# Refining a nanobody against a DUF4440 domain-containing protein

Target, a DUF4440 domain-containing protein from Bacteroidota (possibly a single domain): MMEYTDLSPSLQAAMEKAENIAIEQLQSLRDFNPFILCGESLDKIERIQSRETDEMFEMAEEIIGEMDDSETTVLTYPDTIMLNDGTFHAIVCQIYNVDEDFGYSFGQIYRIDAGKINFLNKRVFLGEVRNLLVF

Starting nanobody: EVQLVESGGGLVQAGGSLRLSCAASGFTVSSNTMGWYRQAPGKQRVVVASILRSGKTKYPDSVKGRFTISRDNAKNTVYLQMNSLKPEDTAVYYCAKLGRPGPGAPFHWGQGTQVTVSS

The site spans an acidic helical surface (target Asp54 to Glu66, including Phe57), strand residues such as target Gln94, and the target's C-terminal stretch, Leu126 to Phe135. Numbering is sequential along each chain, and residues belong to the nanobody unless marked as the target's. All structures and binding effects here are inferred by computation, not observed.

## 1. p.Arg53Ser

Problem: In CDR2, Arg53 lies against target Glu58 and Glu62, its backbone hydrogen-bonding to the latter. How does serine compare?

Solution: The prediction is about level, so the running best stays. Ser53 holds no steady contact, and the contacts do not explain why this costs so little.

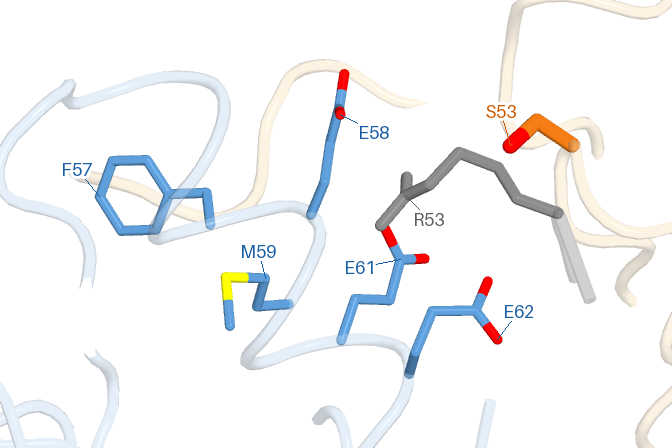
The p.Arg53Ser substitution near target Glu58 and Glu62, with the old side chain gray, the new orange and target residues blue. In every panel, a dashed line is a polar contact in that particular model; the discussion ignores those that don't recur across predictions.

## 2. p.Gly102Arg

Problem: In CDR3, Gly102 grazes target Phe57, Gln94 and Val129. What does arginine do?

Solution: The candidate comes out ahead in the prediction and becomes the running best. Arg102 rests on target Phe57, while Pro103 adds contacts with target Ser105 and Gly127. A long, positive side chain probably suits an aromatic ring in acidic surroundings.

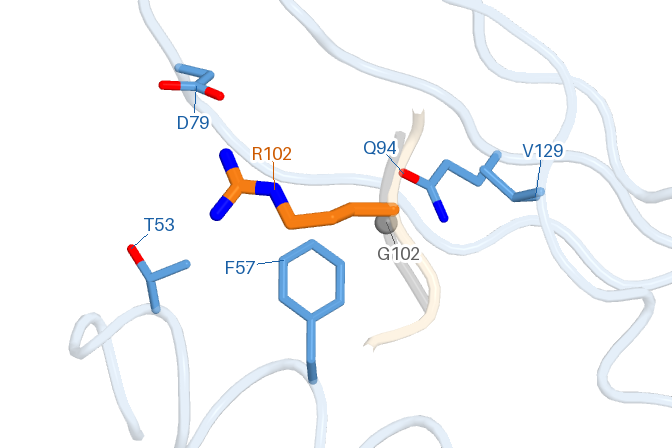
The p.Gly102Arg substitution with target Phe57, Gln94 and Val129.

## 3. p.Gly99Ala/p.Arg100Gln

Problem: In CDR3, Gly99's backbone hydrogen-bonds to target Arg130, while Arg100 salt-bridges target Asp54 and touches target Phe57. What if both change?

Solution: The pair comes out ahead and is carried forward. Ala99 keeps the backbone bond, and Gln100 hydrogen-bonds to target Asp54. Alanine may steady the loop, or glutamine may ease repulsion with Arg102, but neither can be credited alone.

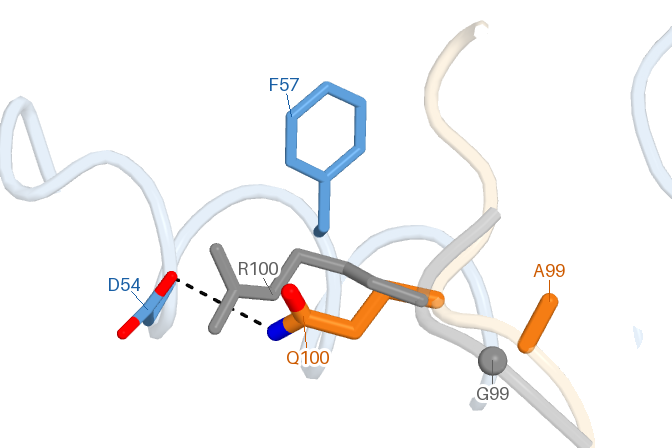
The p.Gly99Ala/p.Arg100Gln pair with target Asp54 and Phe57.

## 4. p.Leu98Arg

Problem: Leu98, in CDR3, leans on target Arg130. How does arginine fare here?

Solution: It falls far behind the running best in the prediction. Arg98 touches target Phe135 and hydrogen-bonds to its backbone, but also lies against target Arg130. Repulsion between the positive charges likely outweighs the gain.

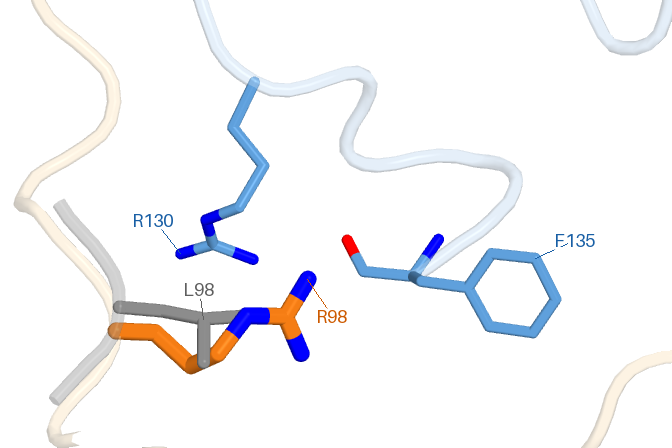
The p.Leu98Arg substitution with target Arg130 and Phe135.

## 5. p.Pro103Lys

Problem: Pro103, in CDR3, nestles against target Ser105, Leu126, Gly127 and Val129. What happens with lysine?

Solution: The prediction puts it far behind. Lys103 retains only target Leu126, adding a hydrogen bond to its backbone. Proline's compact ring probably fits this patch and shapes the loop in ways a flexible chain cannot.

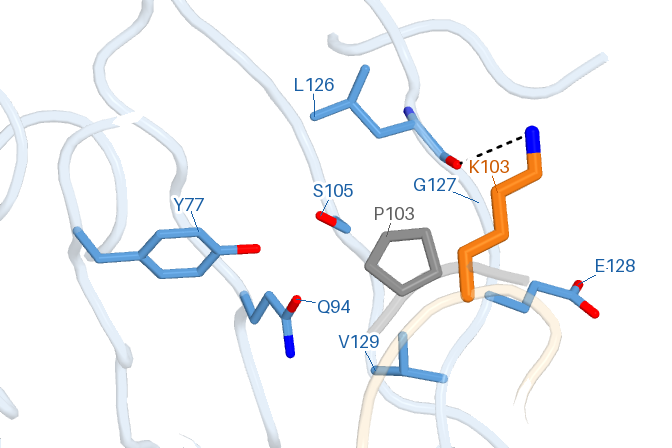
The p.Pro103Lys substitution with target Ser105, Leu126, Gly127 and Val129.

## 6. p.Thr33Lys

Problem: Thr33, in CDR1, hydrogen-bonds to target Glu61. What does a positive charge do here?

Solution: This candidate comes out far behind. Lys33 salt-bridges target Glu61 but approaches target Arg130, and Arg53 loses its packing against target Glu62. Repulsion and extra bulk may cost more than the bridge returns.

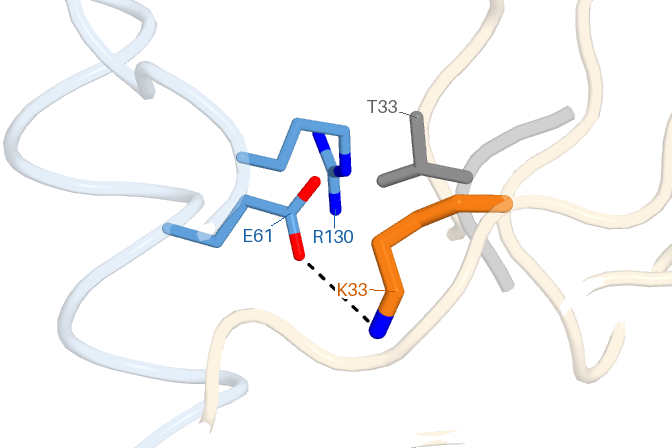
The p.Thr33Lys substitution with target Glu61 and Arg130.

## 7. p.Phe107His

Problem: Phe107, in CDR3, sits against target Arg130. How does histidine compare?

Solution: The two come out about even, and phenylalanine stays. His107 only brushes target Arg130, while Lys58 gains a hydrogen bond to the backbone of target Leu132, possibly compensating.

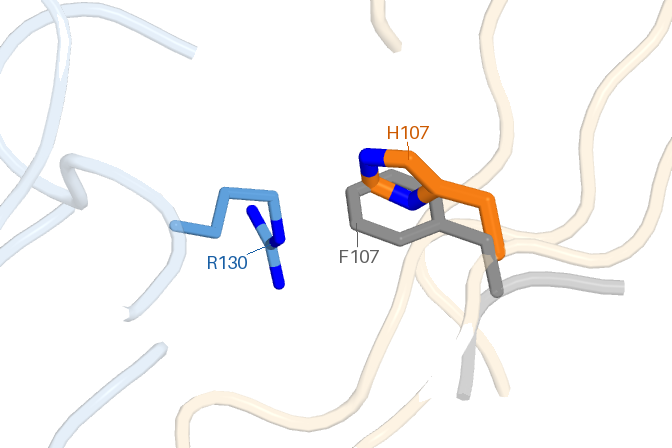
The p.Phe107His substitution with target Arg130.

## 8. p.Ala99Ser/p.Gln100Arg

Problem: Ala99's backbone hydrogen-bonds to target Arg130, and Gln100 bonds to target Asp54. What follows from serine and a restored arginine?

Solution: Together they land far behind in the prediction. Both bonds disappear, although Arg100 touches target Asp54 and Phe57, and Lys58 gains bonds to the backbone of target Leu132 and Leu133. The loop may sit differently, through either substitution.

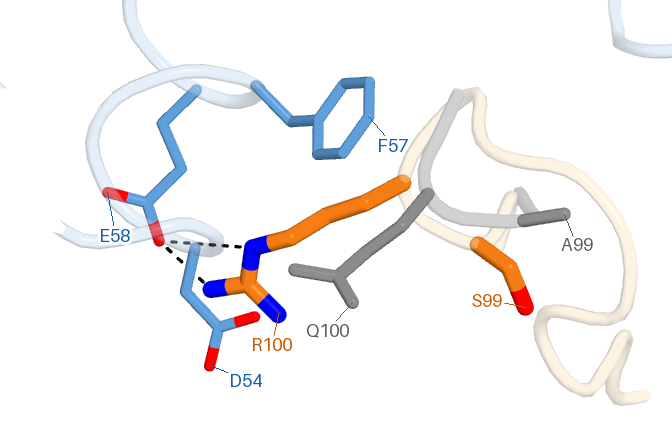
The p.Ala99Ser/p.Gln100Arg pair with target Asp54, Phe57 and Glu58.

## 9. p.Arg102Gly

Problem: Arg102 now salt-bridges target Asp54 besides resting on target Phe57. What does returning to glycine do?

Solution: The candidate comes out far behind and cannot be placed reliably on the target. This suggests that the arginine side chain anchors CDR3.

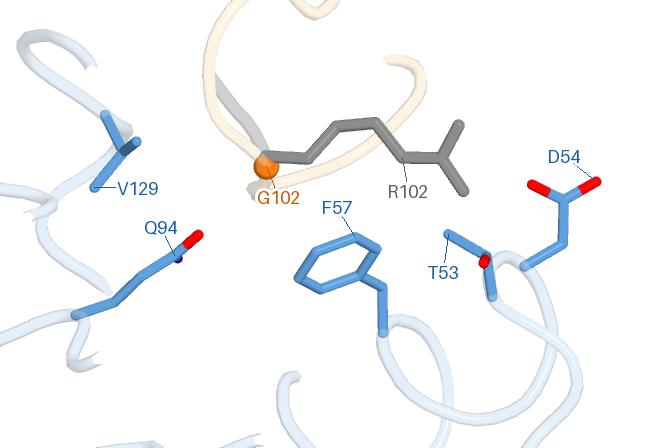
The p.Arg102Gly substitution with target Asp54 and Phe57.

## 10. p.Ala99Gly/p.Arg102Gly

Problem: Ala99's backbone bonds to target Arg130, and Arg102 engages target Asp54 and Phe57. How do two glycines fare?

Solution: They trail far behind the running best. Gly99 keeps its bond, but Gly102 scarcely reaches the target, and CDR2 loses contacts with target Glu62, Gly65 and Glu66. Given candidate 9, losing Arg102 is probably explanation enough.

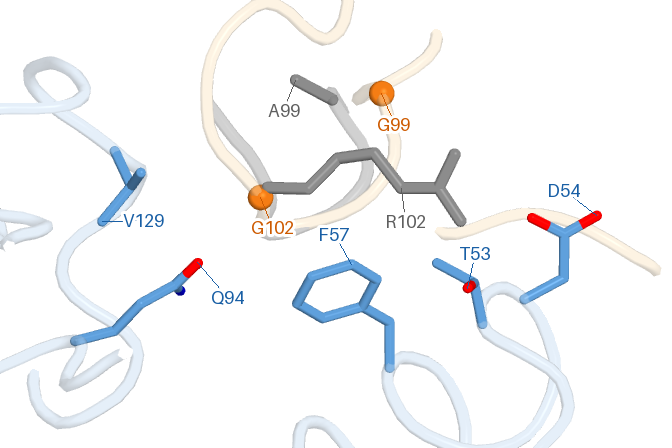
The p.Ala99Gly/p.Arg102Gly pair with target Asp54, Phe57, Gln94 and Val129.

## 11. p.Ala99Glu

Problem: Ala99 meets target Arg130 through its backbone. What does an acidic side chain change?

Solution: In the prediction, glutamate is far behind. The backbone bond survives, but no salt bridge forms. Despite some new contacts elsewhere, Phe107 loses its packing with target Arg130, and Lys58 with target Phe135. The larger side chain may displace its neighbours.

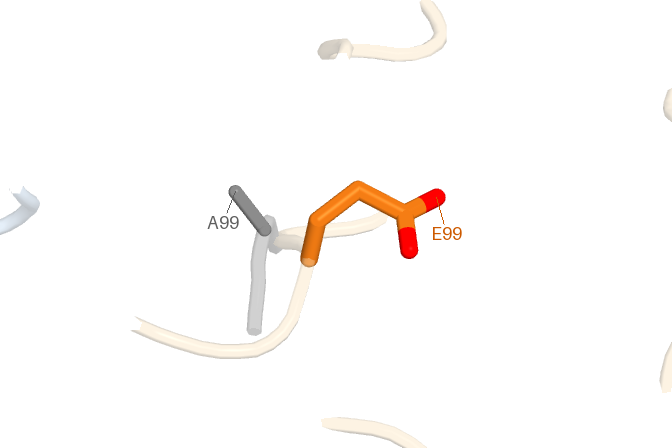
A close-up of p.Ala99Glu, with no target residue near enough to draw.

## 12. p.Ala99Val

Problem: How does valine, branched and uncharged, fare in place of Ala99, whose backbone bonds to target Arg130?

Solution: It also comes out far behind. The backbone bond is lost, as is Phe107's contact with target Arg130, though Lys58 gains a bond to the backbone of target Leu132. Position 99 seems to have little spare room.

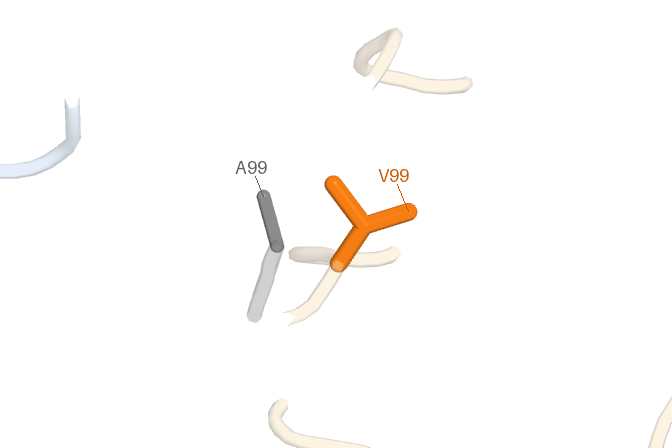
A close-up of p.Ala99Val, with no target residue near enough to draw.

## 13. p.Lys56Tyr

Problem: In CDR2, Lys56 hydrogen-bonds to the backbone of target Gly65, touches target Glu66 and salt-bridges target Asp68. What happens with tyrosine?

Solution: Tyrosine comes out ahead in the prediction and joins the running best. It keeps only the contact with target Glu66. However, Leu52 and Ser54 gain contacts with target Glu62, and Lys58 trades packing at target Gly65 for a bond to the backbone of target Leu133. The ring may let CDR2 settle better overall.

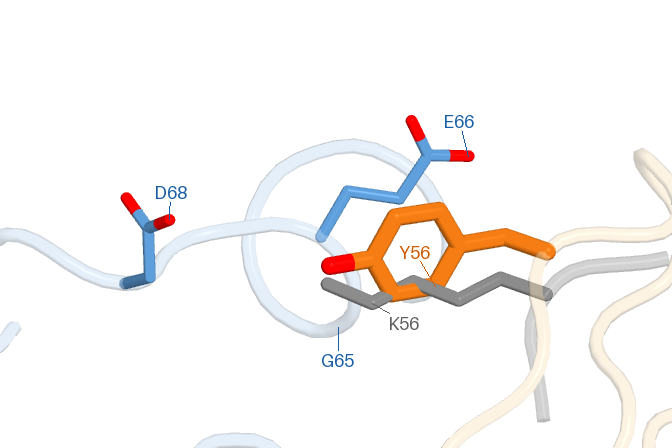
The p.Lys56Tyr substitution with target Gly65, Glu66 and Asp68.

## 14. p.Pro101Leu/p.Gly104Lys

Problem: In CDR3, Pro101 touches target Phe57, Glu61 and Leu132, its backbone bonding to target Gln94. Gly104 skims target Glu128. What if both change?

Solution: The prediction leaves the pair far behind. Leu101 loses target Leu132, and Lys104 merely grazes target Leu126. Gln100 and Lys58 gain contacts, but residues 52 to 54 each lose one with target Glu62. Replacing either proline or glycine could reshape the loop.

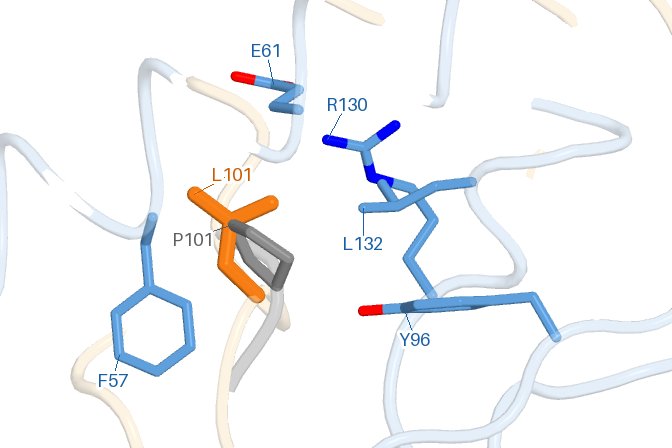
The p.Pro101Leu substitution with target Phe57, Glu61 and Leu132.

## 15. p.Phe107Pro

Problem: Phe107 still lies against target Arg130. How does proline compare?

Solution: Proline comes out behind and makes no lasting target contact. Since histidine is tolerated with little contact, the cause may be proline's backbone constraint or its lack of an aromatic ring.

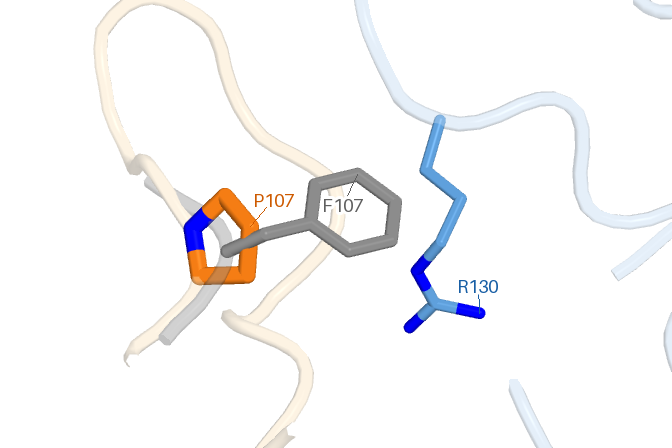
The p.Phe107Pro substitution with target Arg130.

## 16. p.Leu98Ile

Problem: Leu98 contacts target Arg130. What does its isomer do?

Solution: The candidate falls behind in the prediction. Ile98 still touches target Arg130, but Phe107 no longer does. Branching nearer the backbone probably disturbs how the two side chains fit together.

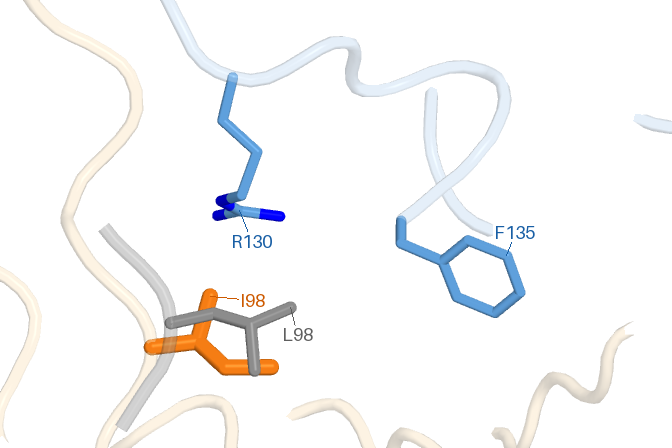
The p.Leu98Ile substitution with target Arg130 and Phe135.

## 17. p.Leu52Lys/p.Arg102Gly

Problem: Leu52, in CDR2, rests against target Glu62 and Gly65, while Arg102 engages target Asp54 and Phe57. How do lysine and glycine fare?

Solution: They come out far behind, with no dependable model of the complex. Removing Arg102 alone does the same, so lysine's effect cannot be judged.

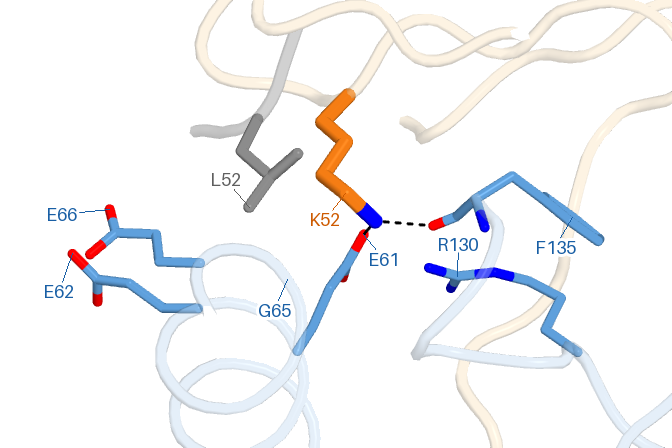
The p.Leu52Lys substitution with target Glu61, Glu62, Gly65 and Glu66.

## What this target wants from a binder

The overall best is candidate 13, which carries p.Lys56Tyr/p.Gly99Ala/p.Arg100Gln/p.Gly102Arg. It comes out far ahead of the start in the prediction, with a confidently modelled interface.

Final nanobody: EVQLVESGGGLVQAGGSLRLSCAASGFTVSSNTMGWYRQAPGKQRVVVASILRSGYTKYPDSVKGRFTISRDNAKNTVYLQMNSLKPEDTAVYYCAKLAQPRPGAPFHWGQGTQVTVSS

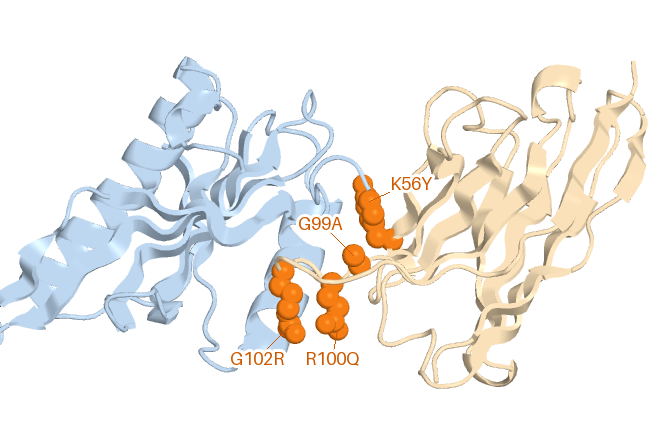
The whole final complex, with the target pale blue, the nanobody pale orange and side chains that differ from the start as orange spheres.

In CDR3, the predictions favor arginine at 102, reaching target Asp54 and Phe57, flanked by prolines that fit against the helix and strands. They favor small alanine at 99 with glutamine at 100, a benefit seen only for the pair, and Gln100 holds no steady contact in the final model. Around target Arg130, they favor leucine at 98 and an aromatic ring at 107.

Along the acidic helix, the favored design uses small hydrogen-bonding residues at 33 and 54, leucine at 52 and tyrosine at 56, while position 53 tolerates serine in the starting design. Lys58 bonds to the target's backbone, and framework Val47 and Pro60 meet target Phe135, though these three are never varied.

The predictions disfavor glycine at 102, lysine at 103, bulk at 99, isoleucine at 98 and proline at 107. Positive charge needs careful placement even on this acidic site: it is favored at 102 but disfavored at 33 and 98, where it approaches target Arg130.